The target was HypA, a hydrogenase maturation nickel metallochaperone from Bacillota.

Target sequence: MHEGAVCTEIIDIVSRAAAANDIRKVDEIILSVGPYSCLNPGQLNFYFEVAREGTCMAQASILVERDEALTGVSQMYIREIRGE

Starting nanobody, numbered sequentially along the chain: QVQLVETGGGLVQAGGSLRLSCAASGNISSFDRMGWYRQAPGKQRELVAAIKSDGSTEYADSVQGRFTISRDNAKNAVYLQMNSLTPEDTAVYFCNARYVKKGKRFKMSYYWGQGTQVTVSS

Predicted complex (target, then binder):
Amino acid sequence: MHEGAVCTEIIDIVSRAAAANDIRKVDEIILSVGPYSCLNPGQLNFYFEVAREGTCMAQASILVERDEALTGVSQMYIREIRGE
Amino acid sequence: QVQLVETGGGLVQAGGSLRLSCAASGNISSFDRMGWYRQAPGKQRELVAAIKSDGSTEYADSVQGRFTISRDNAKNAVYLQMNSLTPEDTAVYFCNARYVKKGKRFKMSYYWGQGTQVTVSS
Repeated sequence: MHEGAVCTEIIDIVSRAAAANDIRKVDEIILSVGPYSCLNPGQLNFYFEVAREGTCMAQASILVERDEALTGVSQMYIREIRGE
Repeated sequence: QVQLVETGGGLVQAGGSLRLSCAASGNISSFDRMGWYRQAPGKQRELVAAIKSDGSTEYADSVQGRFTISRDNAKNAVYLQMNSLTPEDTAVYFCNARYVKKGKRFKMSYYWGQGTQVTVSS
């Protein structure tokens, strides 16, 4: 799993959701990952802090939570998006 | 706390049909979108079908014309009718519901069921 690629996908998904709902500012994104995921939250946020510039997520952070119900090796999904 | 429970999965021969049901513990009219995703071994979870609160539907290209999503507010449930099944449809099927709260604080939340196995033999 490559944190840069995951970061790009998160930005695409959140940008589309925010546009569809007229949201100007996102401040938190909660990502659920399975117990076998090798995703590094620190590395993901390192990529995100650069990639978020110029988007509605410019001041947002990604919180990574483990979800035992996600049985796939790379399984993940956005659980929640918060903002204004 | 929302709970989603899938039923109707099982083993079926290619060409057969199954009907999946998703029962919710909360009122399904409070979700702006409900739907079905599936995940085959070693693959990413993919959208299968979704139905919005206004009744509009969305389908993955691979299931268009074979699967039908519907909702029944009286039974507080969403259904997926799956026809003309092929081995490529083998996966765990997950019910999903999206909640959107608007106002001064925006929140978009996704709820997932535990999944039901669908296996299509050749």

Every structure and binding outcome described here was computed, and none was measured.

The first mutant combined p.Lys104Ile and p.Phe106Tyr in the nanobody's CDR3, and its predicted binding was weaker than the starting design's. Position 104 only grazed the target with either residue. Phe106 had rested against HypA's Ile23, Ile81 and Gly83, whereas tyrosine kept the backbone hydrogen bond to Gly83 but packed only on Ile23. The added hydroxyl may have suited this nonpolar patch poorly, though the two changes were not separated. The starting nanobody remained the working design.

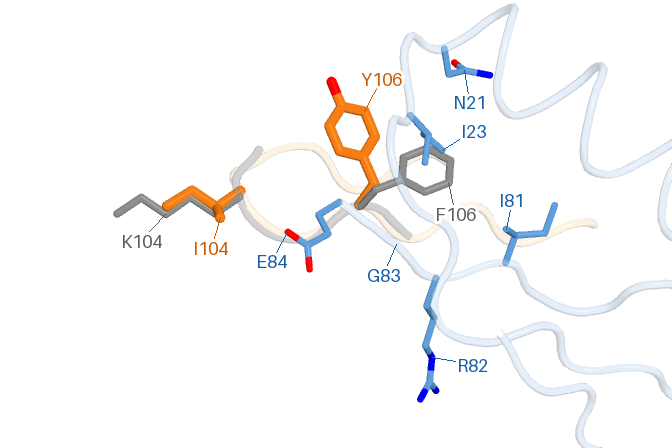
The p.Phe106Tyr and p.Lys104Ile changes, with old side chains in gray, new ones in orange, and target residues including Ile23, Ile81 and Gly83 in blue. The close-ups each come from a single predicted structure, whose polar contacts are dashed; the text goes by what most predictions agree on, which may be fewer bonds.

With p.Ser109Thr, also in CDR3, predicted affinity was essentially unchanged. Serine and threonine each hydrogen-bonded to the target's Glu80, so the extra methyl group seemed to matter little. Serine stayed.

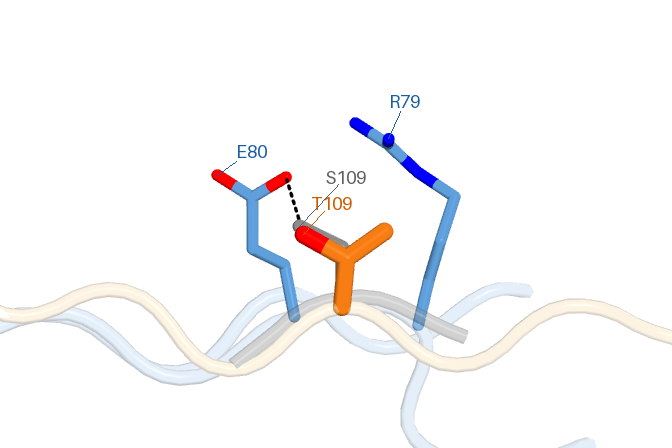
Position 109 with p.Ser109Thr, beside target Arg79 and Glu80.

Pairing p.Lys102Gly with p.Tyr110Pro in CDR3 made predicted binding far weaker, and no reliable complex emerged. Lys102 had leaned on HypA's Asn21, while Tyr110 had packed on its Ile78 and Arg79 and made a backbone hydrogen bond with Arg79. Proline has no amide hydrogen and fits poorly into paired strands, so it plausibly disrupted that pairing. The glycine could also have contributed, and both changes were dropped.

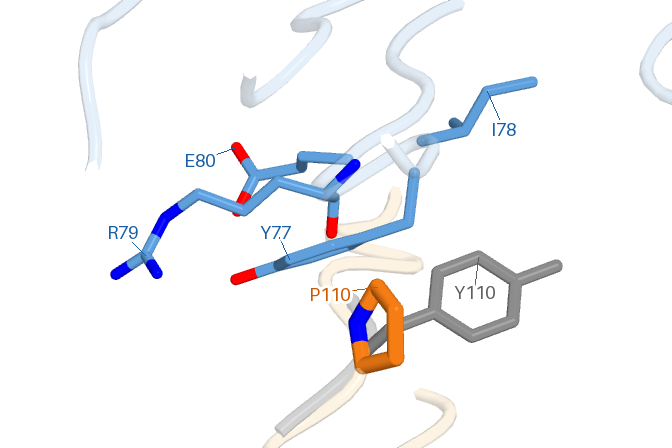
The p.Tyr110Pro change laid onto the earlier design's pose, near target Tyr77, Ile78, Arg79 and Glu80.

A mutant carrying p.Arg105Asp and p.Phe106Arg scored far below the working design in the predictions. CDR3's Arg105 had formed salt bridges with the target's Asp27 and Glu84 and hydrogen-bonded to the backbone of its Gly83. The mutant could not be placed with confidence, but aspartate would have brought a negative charge to an acidic patch, and arginine a charge to the hydrophobic site of Phe106. Either could have been costly.

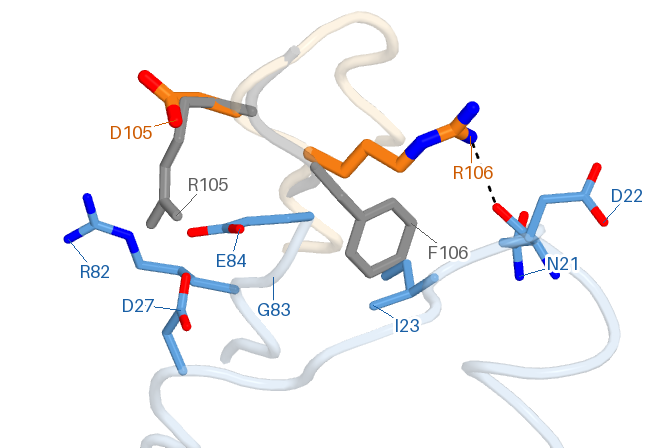
The p.Arg105Asp and p.Phe106Arg changes with target Ile23, Asp27, Gly83 and Glu84.

Predicted affinity fell sharply with p.Arg105Tyr and p.Phe106Leu, and the binding arrangement was uncertain. Leucine kept position 106 hydrophobic, but tyrosine could not replace arginine's salt bridges. This suggested that simply removing the positive charge might hurt, although the leucine's share was unknown.

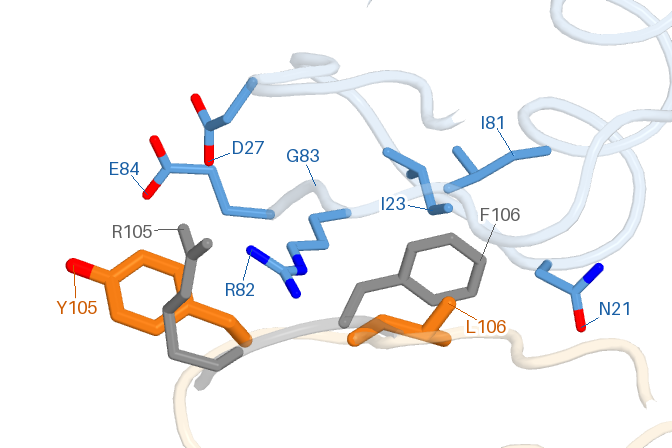
The p.Arg105Tyr and p.Phe106Leu changes near target Ile23, Asp27, Ile81 and Glu84.

Combining p.Arg105Val with p.Phe106Leu gave much weaker predicted binding, again without a dependable pose. A small aliphatic residue at 105 thus fared like a large aromatic one. Both lacked a charge to offer HypA's acidic residues, but both also came with Leu106. The working design was still the original.

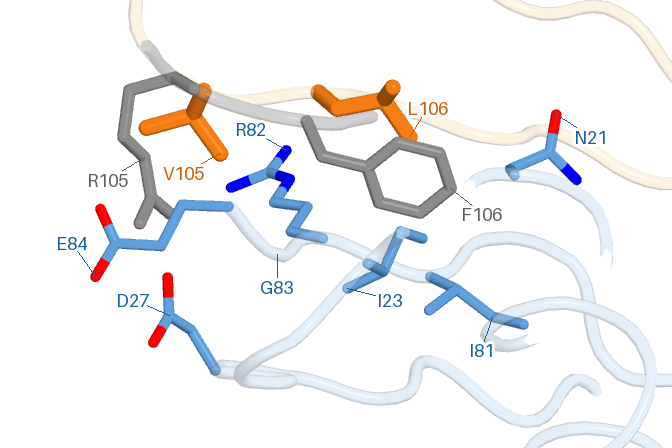
The p.Arg105Val and p.Phe106Leu changes near target Ile23, Asp27, Ile81 and Glu84.

The CDR3 changes p.Arg98Gln and p.Tyr110Thr raised predicted affinity. Arg98 had made no consistent contact, whereas glutamine packed on Ala17 and hydrogen-bonded to Asn21 in the target's helix. Thr110 retained the backbone pairing with HypA's Arg79 and replaced the ring's packing with hydrogen bonds to the backbone of Ile78 and Arg79.

The nanobody also shifted. Its Arg33, Tyr37 and Gln44 met the helix at Ala20, Ile13 and Thr8, respectively, while its contacts with target Gln75 disappeared. Smaller side chains may have let it settle against the helix, though neither change could be credited alone. This mutant became the working design.

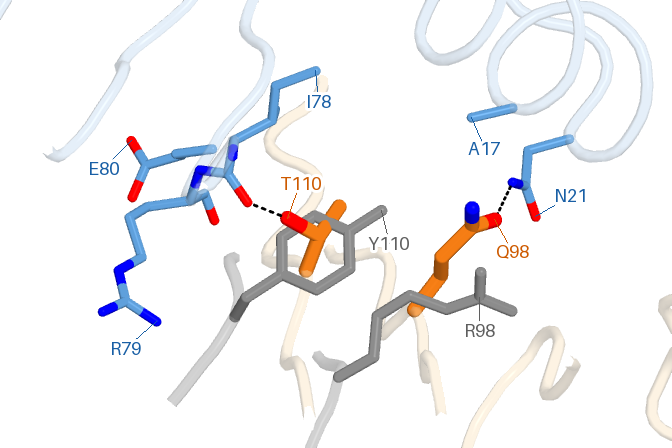
The p.Arg98Gln and p.Tyr110Thr changes with target Ala17, Asn21, Ile78 and Arg79.

In CDR1, p.Asp32Asn left predicted binding about level. Both residues only brushed the target's Asn21, so the charge at this peripheral position appeared unimportant. The change was not kept.

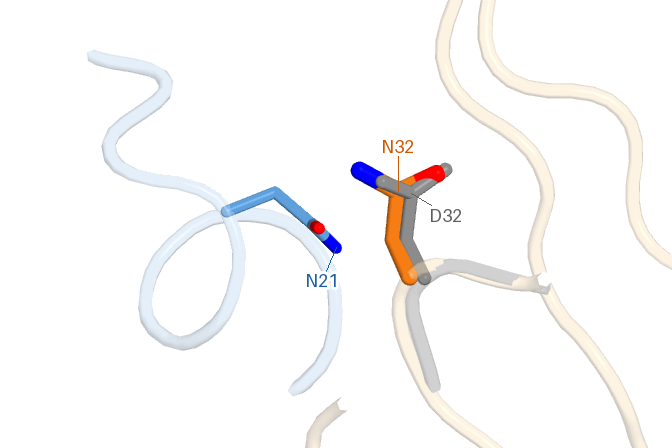
Position 32 with p.Asp32Asn, next to target Asn21.

For p.Arg105Thr with p.Lys107Gln, predicted binding was far weaker. Thr105 lost the salt bridge to HypA's Asp27 and scarcely reached its Gly83. Gln107, also in CDR3, kept lysine's packing on target Glu80 and added a hydrogen bond. Farther away, framework Arg45 lost hydrogen bonds to the target's Glu9, Ser74 and Met76. Since Phe106 was intact here, suspicion fell more heavily on the charge at 105, although the mutant removed a charge at 107 too.

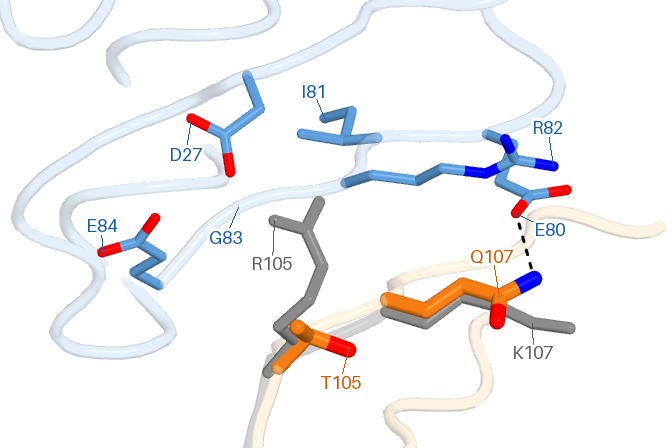
The p.Arg105Thr and p.Lys107Gln changes beside target Asp27, Glu80 and Gly83.

The single CDR3 change p.Met108Leu strengthened predicted binding. Methionine had packed between Ala17 on the target's helix and Ile81 on its strand. Leucine kept those contacts and the backbone hydrogen bond with Ile81, and also reached HypA's Asn21 and Ile23. Its branched, less flexible side chain probably filled this largely hydrophobic groove more snugly. Leu108 joined the working design.

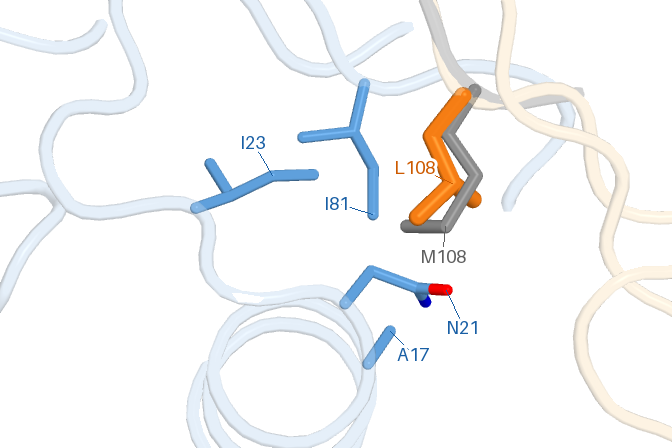
The p.Met108Leu change among target Ala17, Asn21, Ile23 and Ile81.

Introducing p.Gln98Val and p.Arg105Leu caused a large fall in predicted affinity. Val98 lost glutamine's contacts with the target's Ala17 and Asn21, and Leu105 gave up the Asp27 salt bridge, only skimming Gly83 and Glu84. The pose moved, and the nanobody's Arg33 and Tyr37 lost their packing on the helix. Two polar anchors had been replaced by groups unable to do their jobs, which likely explained why this mutant was not retained.

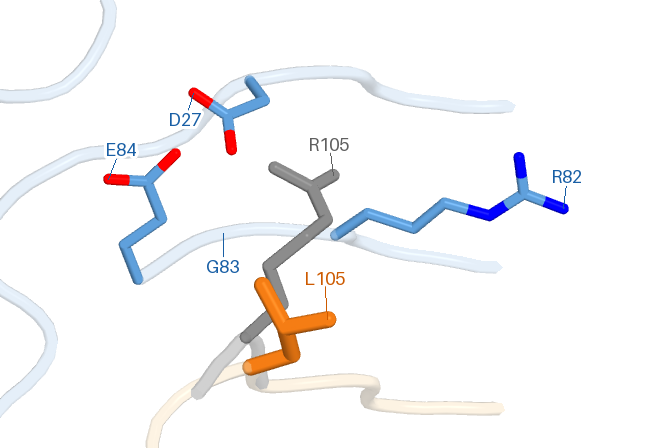
The p.Arg105Leu change near target Asp27, Arg82, Gly83 and Glu84.

With p.Arg33Met in CDR1 and p.Phe106Met in CDR3, the mutant scored below the working design in the predictions. Met33 packed on HypA's Ala20 just as arginine had. Phe106 had covered target Ile23, Lys25, Val26 and the stretch from Ile81 to Glu84, but methionine packed only on Ile23 and Glu84, while keeping the Gly83 backbone bond. The nanobody's Arg105 gained a salt bridge to target Glu28 but also approached the like-charged Arg82. Reduced packing, that repulsion or the lost charge at 33 might each have contributed, and neither change was adopted.

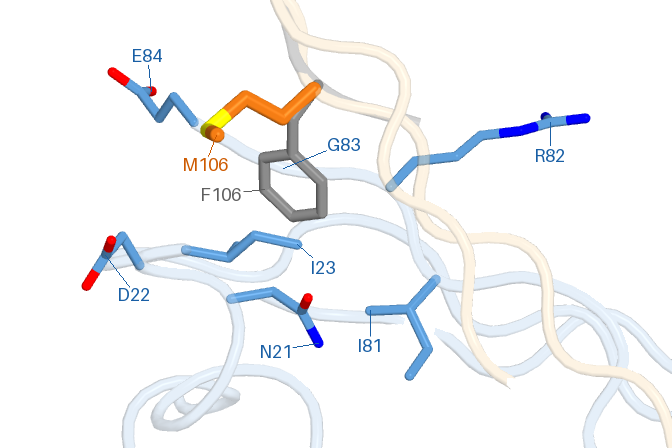
The p.Phe106Met change with target Ile23, Ile81, Gly83 and Glu84.

Predicted affinity rose with p.Lys102Arg and p.Thr110Leu. Arg102 made the same hydrogen bond to the backbone of target Asn21 that lysine had. Leu110 traded threonine's hydrogen bond to HypA's Ile78 for packing along Ile78, Arg79 and Glu80, and preserved the backbone pairing with Arg79. Better nonpolar coverage of the strand was a plausible reason, though the changes were only tested together. Both entered the working design.

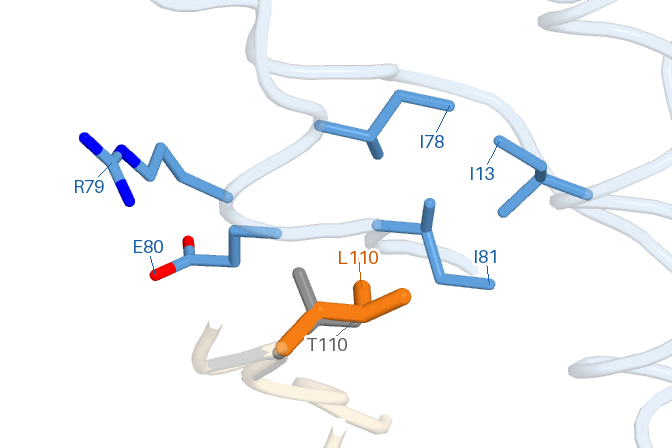
The p.Thr110Leu change alongside target Ile78, Arg79 and Glu80.

On its own, p.Arg105Lys made little difference to predicted binding. Lysine lost the salt bridge to the target's Asp27 and only lightly touched Gly83 and Glu84. This was informative, because the mutants with a neutral or acidic residue here had all been far weaker in the predictions. A positive charge near the acidic patch apparently mattered more than one particular salt bridge. Arginine was retained.

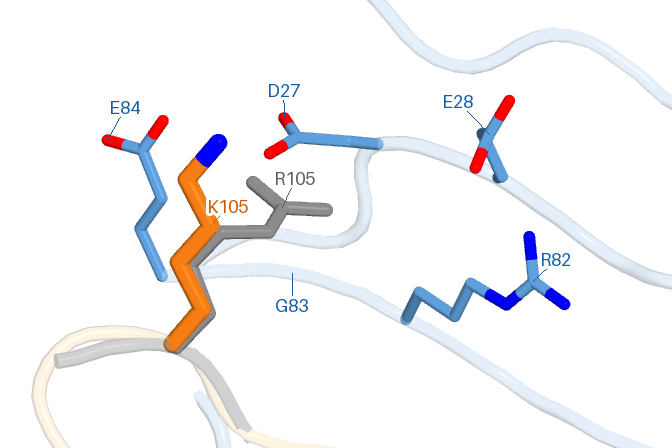
The p.Arg105Lys change near target Asp27, Glu28, Gly83 and Glu84.

The CDR3 pair p.Val100Leu and p.Ser109Arg scored about even with the working design for predicted binding. Arg109 formed a salt bridge with HypA's Glu80, which serine by now hardly reached. However, Leu100 sat more loosely against target Asn21 than valine had, and the nanobody's Arg102 lost its hydrogen bond there. Gains and losses may have cancelled, and the working design stayed as it was.

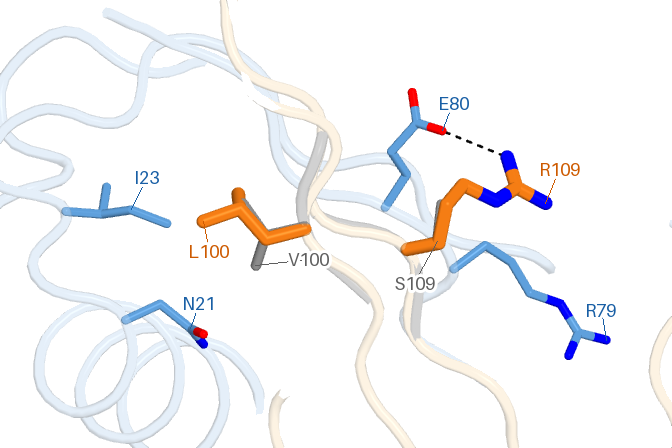
The p.Ser109Arg and p.Val100Leu changes with target Asn21, Ile23, Arg79 and Glu80.

Predicted affinity held steady with p.Phe106Val. Valine kept the backbone bond to target Gly83 and packed on Ile23 and Glu84, but gave up the ring's wider contacts. The nanobody's Arg105 gained a hydrogen bond to the Gly83 backbone, perhaps compensating. The ring was therefore dispensable in this setting, and since Met106 had made much the same contacts, reduced packing alone did not account for that mutant's decline. Phenylalanine stayed.

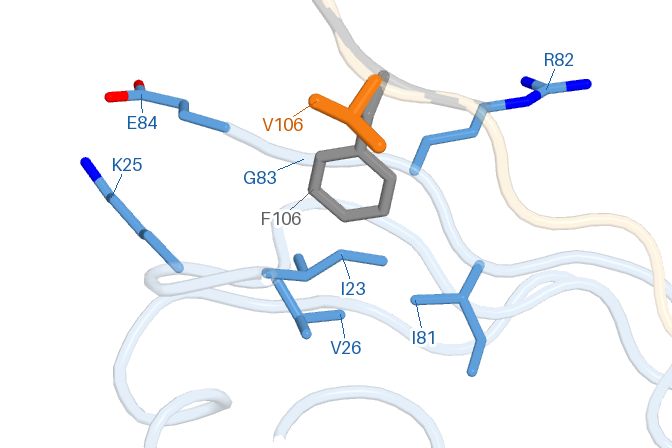
The p.Phe106Val change near target Ile23, Val26, Ile81, Gly83 and Glu84.

Together, p.Gln98Asn and p.Leu108Lys weakened predicted binding. Asn98 still hydrogen-bonded to HypA's Asn21. Lys108 lost leucine's contacts with target Ala17, Asn21 and Ile81, hydrogen-bonded to the backbone of Asp22, and switched its backbone partner from Ile81 to Gly83. The whole nanobody moved, with its Tyr37 and Gln44 losing their helix contacts. A charge that fitted poorly in the hydrophobic groove could have driven the rearrangement, although the shorter residue at 98 was not ruled out. The mutant was discarded.

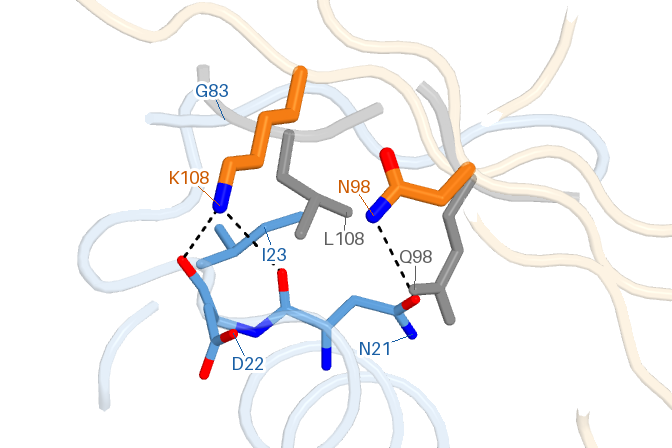
The p.Leu108Lys and p.Gln98Asn changes, with the old binder laid onto the new pose, near target Asn21, Asp22, Ile23 and Gly83.

The combination of p.Gln98Lys and p.Arg105Leu lowered predicted affinity steeply and yielded no trustworthy pose. It replaced the amide that had bonded to target Asn21 and removed the charge facing Asp27. Adding a positive charge at 98 evidently did not make up for losing one at 105, and the working design was unaltered.

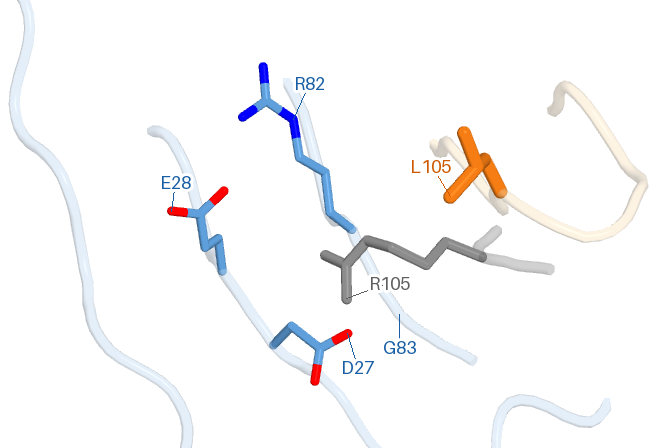
The p.Arg105Leu change with target Asp27, Glu28, Arg82 and Gly83.

With p.Leu108Ile, predicted binding was comparable to the working design's. Isoleucine kept the packing on HypA's Ala17 and Ile23 and the backbone bond with Ile81. It lost side-chain contact with target Asn21 and Ile81, but the nanobody's Leu110 now packed on Ile81. The groove seemed to accept either branched isomer, and leucine remained.

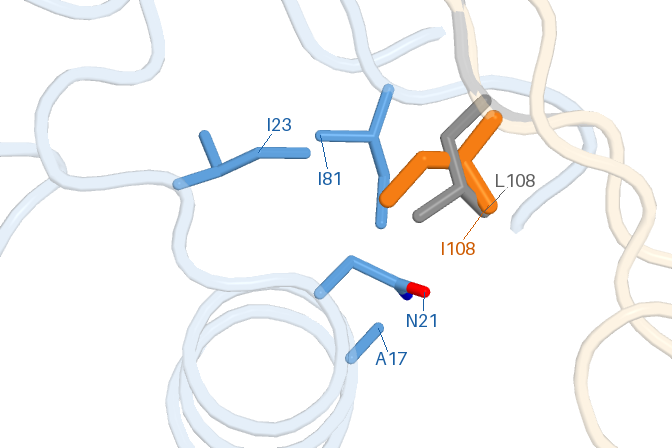
The p.Leu108Ile change among target Ala17, Asn21, Ile23 and Ile81.

The best design overall carried p.Arg98Gln, p.Lys102Arg, p.Met108Leu and p.Tyr110Leu relative to the start. Its predicted binding was far stronger than the starting nanobody's, and its interface was modelled with confidence.

Final sequence: QVQLVETGGGLVQAGGSLRLSCAASGNISSFDRMGWYRQAPGKQRELVAAIKSDGSTEYADSVQGRFTISRDNAKNAVYLQMNSLTPEDTAVYFCNAQYVKRGKRFKLSLYWGQGTQVTVSS

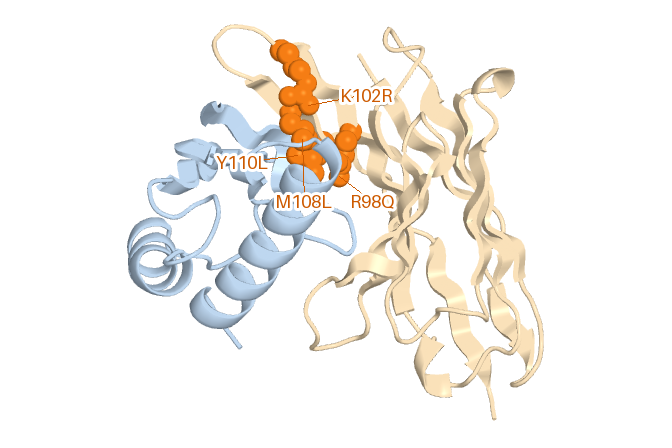
The final complex, with the target in pale blue, the nanobody in pale orange and side chains that differ from the start as orange spheres.

Overall, the predictions favored a CDR3 that paired with HypA's strand, with binder positions 106, 108 and 110 making backbone hydrogen bonds to target Gly83, Ile81 and Arg79. They favored leucine or isoleucine at 108 in the groove between helix and strand, phenylalanine or valine at 106 against target Ile23, and arginine or lysine at 105 near the target's acidic Asp27 and Glu84. Gln98, facing target Asn21, and Leu110, lying along the strand, belonged to the best design, though each arrived with a partner change.

Outside CDR3, the favored pose placed the nanobody's Arg33, Tyr37 and Gln44 against the helix, with its Arg45 and Glu58 forming salt bridges to target Glu9 and Arg16. Binder positions 32 and 109 appeared tolerant of the changes tried. The predictions argued most consistently against losing the positive charge at 105. On the less direct evidence of paired changes, they also disfavored proline at 110, a charge at 106 or 108, and giving up the amide at 98.